The target is the CTCK domain of human neuroblastoma suppressor of tumorigenicity 1: CEAKNITQIVGHSGCEAKSIQNRACLGQCFSYSVPNTFPQSTESLVHCDSCMPAQSMWEIVTLECPGHEEVPRVDKLVEKILHCSCQACG

The starting binder is an antibody Fv: VH: QVQLVQSGAEVKKPGSSVKVSCKASGYTFTDYGMNWVRQAPGQGLEYLGIIILPEGLINYNEKFKGRVTITADKSTSTAYMELSSLRSEDTAVYYCARGFNYYGDGVKDGDVWGQGTMVTVSS VL: DVVMTQSPLSLPVTLGQPASISCRSSQSLEDSNGYTYLYWFQQRPGQSPRRLIYQASYRDSGVPDRFSGSGSGTDFTLKISRVEAEDVGVYYCMQYRVLPFTFGQGTKLEIK

This is the structural model for those sequences.
């Protein structure tokens, strides 16, 4: 599980898209499940992790929306990923 | 007539918690973010965090992470800030302030702040 | 966090004279398209803050033209061309490029 550099296209309907440098979380995480019995023979039989952001920051990105009188610009908050790790599934 | 009206002043003991409300009127509540800012007596402004609606994205100033909780009730157009484990240094005026419309040019809608809520933490 | 540093912290000014307040950020507030994510606020005694300037240089609606903002990158200035009695208060810069947003320490403007 690791962070990989990507070029992210940030868009909004009716606006000019903008390319930014970001990261994505990629890779395998360990998971398992043990077969059940009834009555149950053991406790806690499932482990699930997924590769998710461990550290990030939030940055504003402004898009130009030409020709839209009411909404000439759109501001978006973009998660800028710094680090990834295997974390428990939600 | 865009307006943010906050709950009244509170006096609290150390170790307790406080929940300040901020009721919005005169605009579409779910189109904007809501910022929370505080100001200790005689001191500068300090940013606490933000909730962005309708997605409910929440970001806290790291200094207060673990003690501050920001929520909103869309049905009443009311934002809330709760600060737990109060200390004497948390004595301050707490403000809500409408963020700009993150799906549009928020500067056109002007700047809007609540009147402030004095929270006093003493013995 | 982006650190915002204001100078001076106290600014006594004679009525009718100019005033100038500096603000510096620990990292650039300018994006690749030239947008600059800096606010200036005014807080009069006993009042909530009021935004004066957005994007470092644009005045908000209803702000007198004696207020002007300038600067780019990491260095910014708020100027008042002729100080009036109603300008007494504390002035803050604030960056809004990166969460959490952060304020400068404030500059207290007083009439001497």
């Amino acid at each position: 599980c690791e962070a990989k550099n990507i070029t992210q296209i940030v868009g909004h309907s009716g606006c000019e898209a903008k390319s930014i440098q970001n990261r994505a979380c990629l890779g395998q995480c360990f998971s398992y499940s043990v077969p059940n019995t009834f009555p149950q023979s053991t406790e806690s039989l499932v482990h699930c992790d997924s590769c998710m952001p461990a550290q990030s920051m939030w940055e504003i990105v402004t898009l130009e929306c030409p020709g839209h009188e009411e909404v000439p610009r759109v501001d978006k908050l973009v998660e800028k990923i710094l680090h990834c790790s295997c974390q428990a599934c939600g | 007539q865009v307006q943010l009206v906050q709950s009244g002043a509170e006096v609290k003991k150390p170790g307790s918690s406080v929940k300040v409300s901020c009721k919005a009127s005169g605009y579409t509540f779910t189109d904007y973010g809501m910022n929370w800012v505080r100001q200790a007596p005689g001191q500068g402004l300090e940013y606490l965090g933000i909730i962005i609606l309708p997605e409910g994205l929440i970001n806290y100033n790291e200094k207060f992470k673990g003690r501050v909780t920001i929520t909103a009730d869309k049905s009443t157009s009311t934002a809330y800030m709760e600060l737990s484990s109060l200390r004497s240094e948390d004595t301050a005026v707490y403000y809500c302030a409408r963020g700009f419309n993150y799906y549009g040019d928020g500067v056109k809608d002007g700047d809007v702040w609540g009147q402030g809520t004095m929270v006093t933490v003493s013995s | 966090d982006v650190v915002m540093t204001q100078s001076p912290l106290s600014l006594p000014v004679t009525l009718g004279q100019p005033a100038s307040i500096s603000c510096r950020s620990s990292q650039s507030l300018e994006d690749s398209n030239g947008y600059t994510y800096l606010y200036w606020f005014q807080q009069r005694p006993g009042q909530s803050p009021r935004r004066l300037i957005y994007q470092a240089s644009y005045r908000d609606s209803g702000v007198p033209d004696r207020f002007s903002g300038s600067g780019s990158g990491t260095d910014f200035t708020l100027k008042i061309s002729r100080v009036e009695a109603e300008d007494v208060g504390v002035y803050y810069c604030m960056q809004y490029r990166v969460l959490p947003f952060t304020f400068g320490q404030g500059t207290k403007l007083e009439i001497k």

The site comprises target strands bearing Lys18, Met57 to Thr62, Glu64 and Arg73 to Leu77, with His12 and Glu70 to Pro72 in loops. Binder residues are prefixed VH or VL, and unprefixed residues belong to the target. Numbering is sequential along each chain. All structures and effects on binding described here are computed, and none comes from a laboratory measurement.

The first candidate, VH Tyr103→Leu + VH Gly104→His, yields predicted binding equivalent to that of the starting Fv. Neither version of CDR-H3 gives a reliably placed complex, so contacts offer no explanation. The starting Fv remains the working design.

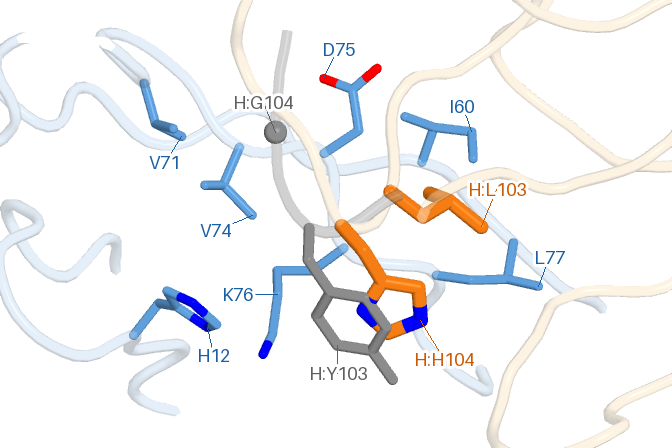
VH Tyr103→Leu + VH Gly104→His near His12, Val74 and Asp75, with old side chains gray, new ones orange and target residues blue. Dashes in these pictures mark polar contacts in a single prediction; the text follows the consensus of the predictions, so the two can differ.

With VL Asn33→Asp, predicted binding improves slightly. The Fv now adopts a credible orientation, in which the new CDR-L1 carboxylate forms a salt bridge with Lys18. A charge pair unavailable to the neutral amide plausibly helps locate the loop, and the substitution enters the working design.

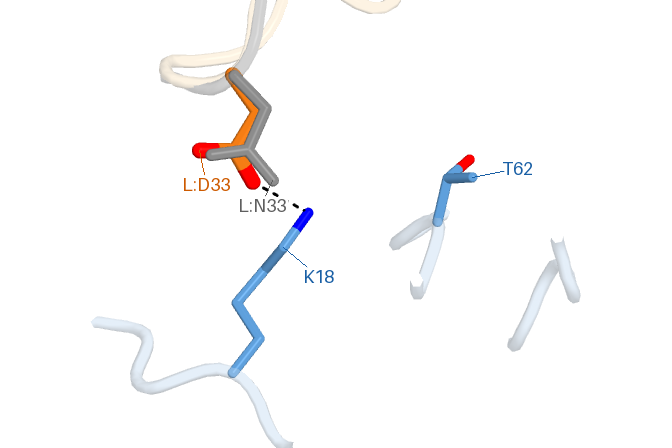
VL Asn33→Asp beside Lys18 and Thr62.

Adding VH Leu57→Phe is expected to make little difference. In CDR-H2, leucine rests against Trp58, while the larger ring also reaches Leu77. Hydrogen bonds to His12 and Arg73 appear elsewhere, but contacts with Glu70 and Met57 disappear, perhaps cancelling the gain.

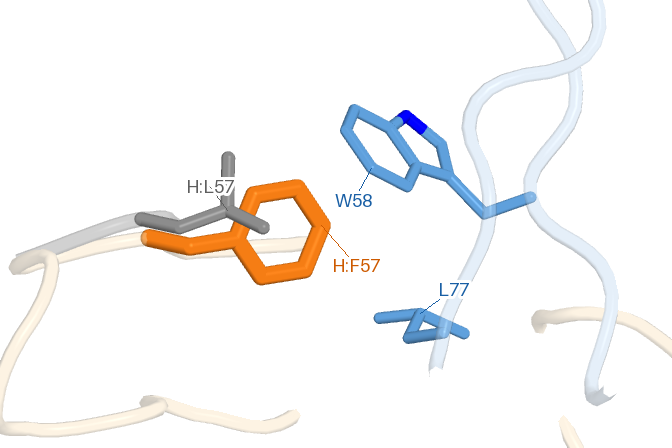
VH Leu57→Phe with Trp58 and Leu77.

VH Phe100→Leu yields a binder modelled as comparable to the working design. The CDR-H3 ring lies against Ile60, whereas leucine finds no consistent partner. VH Asn101 and VH Tyr102 take up packing against Ile60, which may compensate.

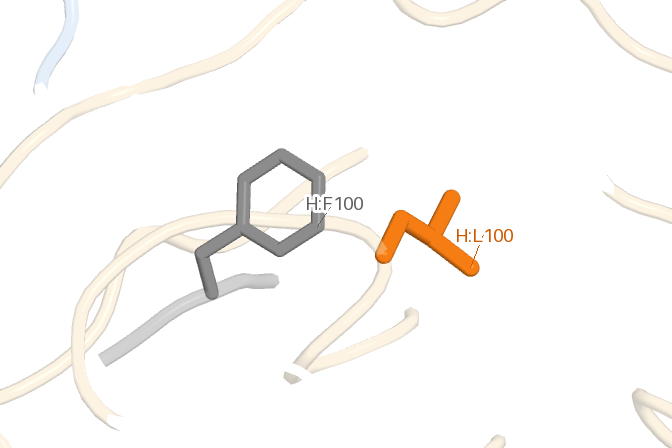
VH Phe100→Leu, with the earlier binder superimposed on the new pose and no target residue near enough to draw.

With VH Tyr103→Asp + VL Arg97→Leu, predicted binding suffers. The tyrosine only grazes His12, but the CDR-L3 arginine forms a salt bridge with Glu59 and a main-chain hydrogen bond with Ile60. The candidate cannot be placed reliably, and neither substitution can be blamed alone.

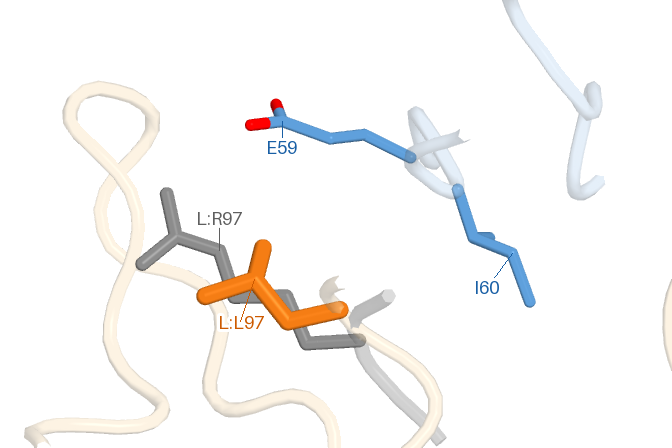
VL Arg97→Leu near Glu59 and Ile60.

Introducing VH Leu57→Phe + VL Arg97→Leu should leave computed binding about the same. The phenylalanine again spans Trp58 and Leu77. VL Leu97 exchanges the Glu59 salt bridge for packing and preserves the backbone bond to Ile60, suggesting that the charge is dispensable in this setting. The working design still carries only VL Asn33→Asp.

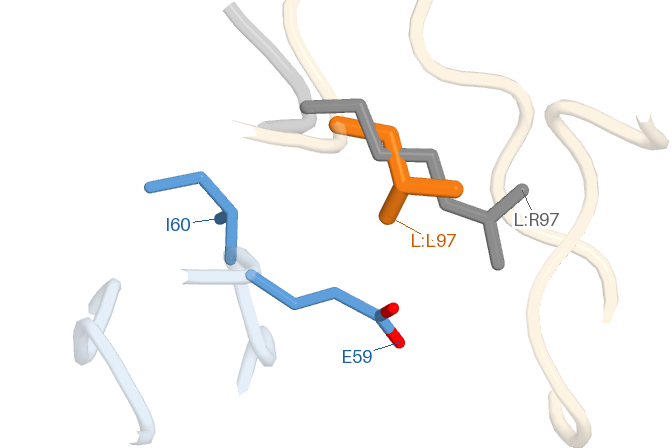
VL Arg97→Leu in this pairing, with Glu59 and Ile60.

VL Tyr96→Arg yields a binder predicted to be tighter. Tyrosine makes only marginal contact with Ile60, whereas the long, cationic arginine reaches from CDR-L3 to pair with Asp75. VL Phe101 also settles against Ile60. These gains apparently outweigh lost contacts with Trp58, Glu64 and Glu70, and the substitution is retained.

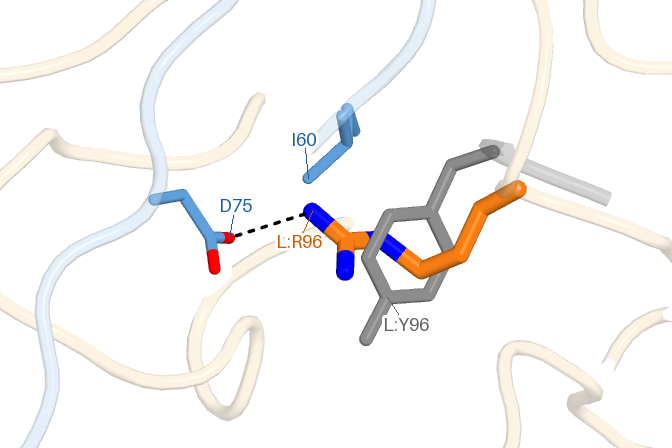
VL Tyr96→Arg with Ile60 and Asp75.

In the case of VH Phe100→Val + VL Val98→Leu, modelled binding declines. VH Phe100 by now covers Ile60, Asp75 and Leu77, while valine scarcely reaches Ile60. The leucine keeps the Met57 contact and adds Glu59. Lost aromatic packing is a plausible cause, although the substitutions are not separated.

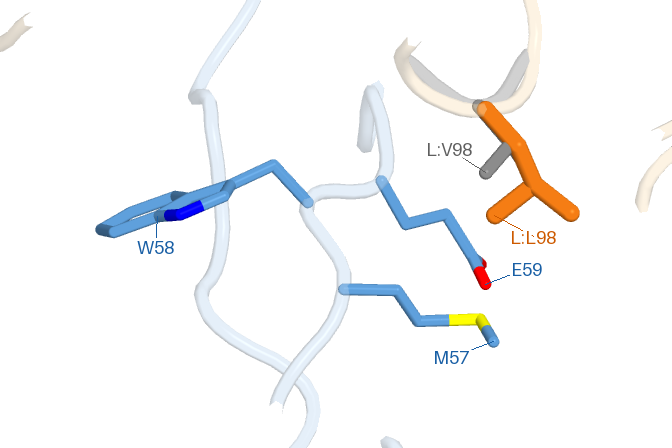
VL Val98→Leu alongside Met57, Trp58 and Glu59.

Adding VH Tyr103→Asp + VH Gly106→Ser is expected to tighten binding. Aspartate replaces the glancing contacts of tyrosine with a hydrogen bond to His12. Where glycine offers only a backbone bond to Asp75, serine hydrogen-bonds to that residue, packs against Arg73 and Val74, and pairs its main chain with that of Arg73. The pair seems to fasten CDR-H3 along this strand, and both are carried forward.

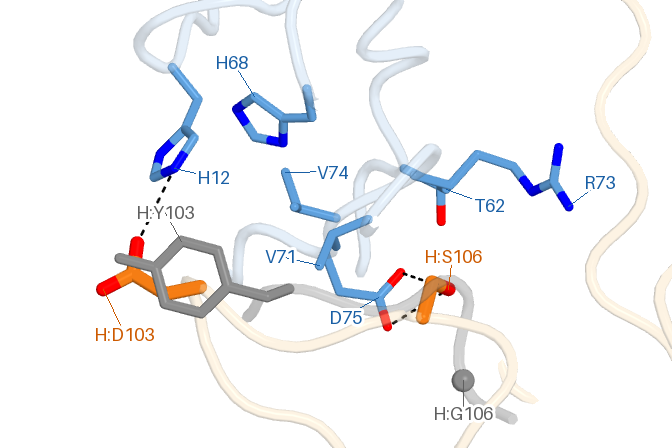
VH Tyr103→Asp + VH Gly106→Ser with His12, Arg73, Val74 and Asp75.

VH Tyr102→Val + VL Arg96→Tyr yields a far looser binder in the prediction. Valine gives up the ring's packing against Leu77, though its backbone bonds to His12. The restored VL tyrosine cannot form the Asp75 salt bridge, and VH Phe100 and VH Ser106 lose contacts with Asp75 as well. Disruption around this acid may explain the decline, but the share of each substitution is unresolved.

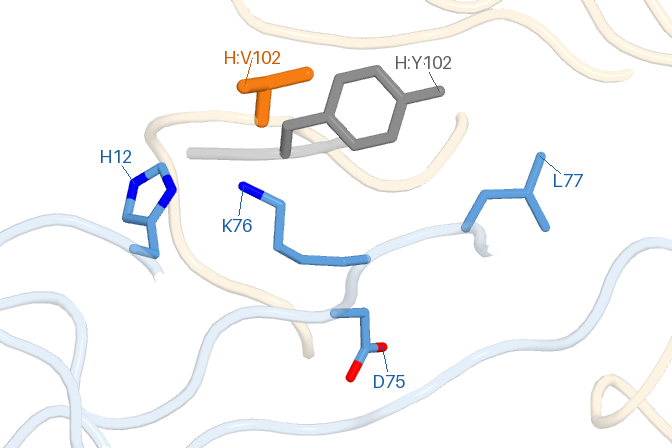
VH Tyr102→Val among His12, Asp75, Lys76 and Leu77.

With VH Tyr102→Gln, predicted binding is essentially unaffected. Glutamine lies against Leu77 as tyrosine does, so reach may matter more here than aromaticity, consistent with the shorter valine losing that contact. The working design keeps its tyrosine.

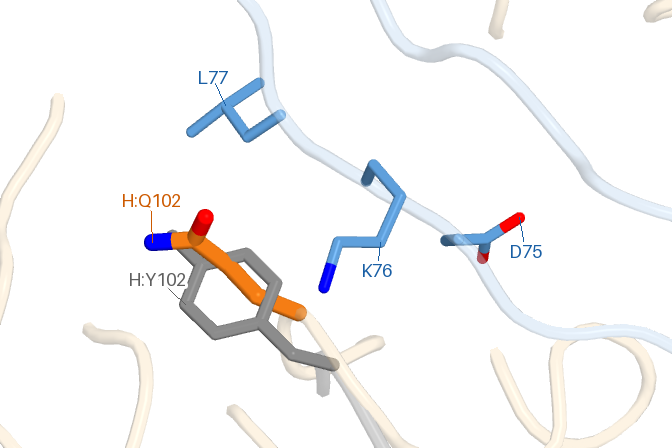
VH Tyr102→Gln beside Asp75, Lys76 and Leu77.

Introducing VH Gly104→Arg is expected to weaken binding slightly. Glycine skims Val71, Arg73 and Val74, while arginine forms a main-chain bond with Asp75. Although VH Asp103 gains contacts, VH Tyr102 leaves Leu77, VH Ser106 loses its bond to Asp75, and VL Arg97 its salt bridge with Glu59. The bulkier residue may rearrange the loop at a small net cost.

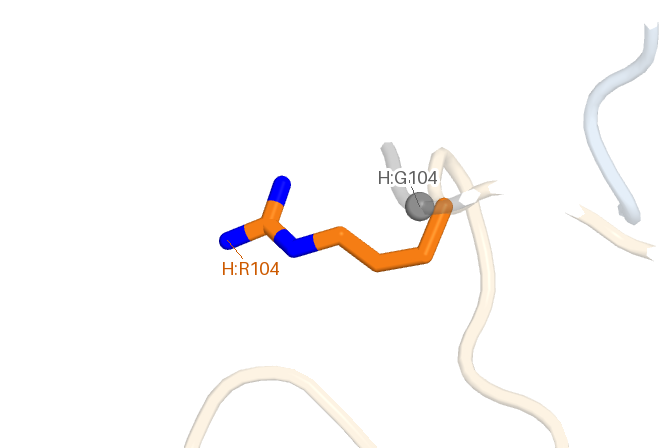
VH Gly104→Arg, with no target residue within drawing range.

The reversion VH Ser106→Gly yields a binder computed to be much looser. The backbone pairing, packing and hydrogen bonding of serine give way to faint contact with Arg73 and Asp75, and VL Arg97 disengages from Glu59. Because VH Asp103 remains, this isolates the serine as important, probably both for its hydroxyl and for limiting loop flexibility.

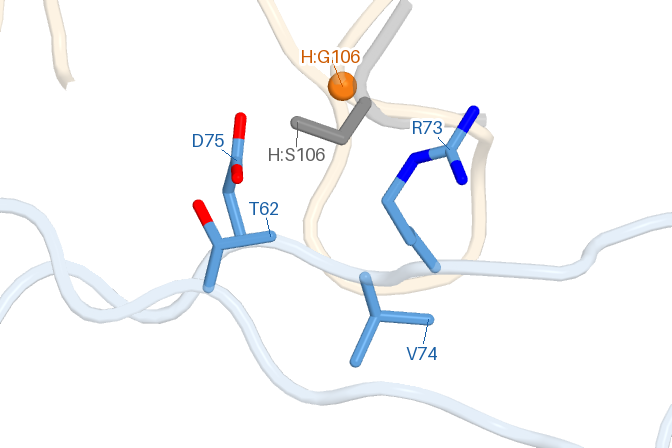
VH Ser106→Gly with Arg73, Val74 and Asp75.

With VL Tyr35→Met + VL Tyr37→Ile, predicted binding suffers greatly. Both CDR-L1 rings rest on Thr62, and VL Tyr37 also packs against Ile60 and hydrogen-bonds to the backbone of Ile60 and Thr62. The replacements offer neither ring nor hydroxyl, which may be why no dependable complex emerges, though their separate effects are unknown.

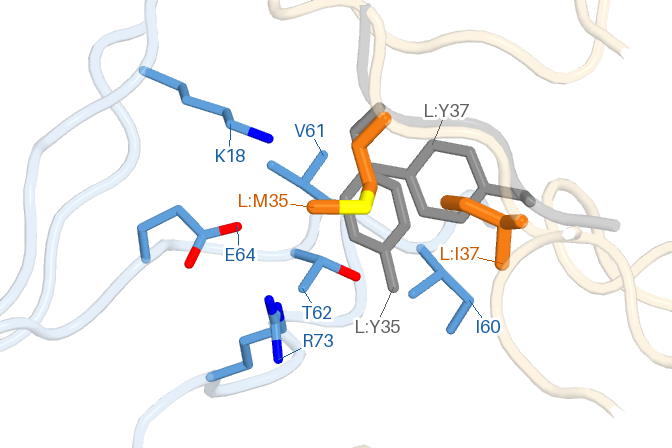
VL Tyr35→Met + VL Tyr37→Ile near Lys18, Ile60, Thr62 and Glu64.

The best design overall carries VH Tyr103→Asp + VH Gly106→Ser + VL Asn33→Asp + VL Tyr96→Arg. It is predicted to bind far better than the starting Fv, with moderate confidence in the interface. Its sequence is: VH: QVQLVQSGAEVKKPGSSVKVSCKASGYTFTDYGMNWVRQAPGQGLEYLGIIILPEGLINYNEKFKGRVTITADKSTSTAYMELSSLRSEDTAVYYCARGFNYDGDSVKDGDVWGQGTMVTVSS VL: DVVMTQSPLSLPVTLGQPASISCRSSQSLEDSDGYTYLYWFQQRPGQSPRRLIYQASYRDSGVPDRFSGSGSGTDFTLKISRVEAEDVGVYYCMQRRVLPFTFGQGTKLEIK

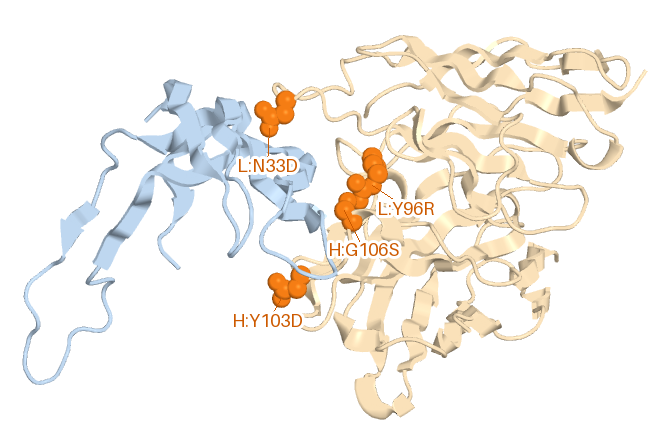
The final complex, with the target pale blue, the binder pale orange and side chains that differ from the start as orange spheres.

The predictions favor a binder that complements the charges on the target's strands: an acid at VL 33 joining VL Asp31 against Lys18, and arginine at VL 96 against Asp75. They also favor hydrogen bonds to the strand backbones, from serine at VH 106, tyrosine at VL 37, and the main chain of VL Arg97 and VL Leu99. Packing comes from aromatic residues at VH 100, VL 35, VL 37 and VL 101 over Ile60 and Thr62, and from a side chain at VH 102 long enough to meet Leu77. VH Asp103 bonds to His12, but has no demonstrated benefit of its own, and extra bulk at VH 57 brings no evident gain. The predictions disfavor glycine at VH 106 and, mildly, arginine at VH 104, along with the paired changes that remove the CDR-L1 tyrosines, shrink VH 100 to valine, or shorten VH 102 while surrendering the Asp75 salt bridge.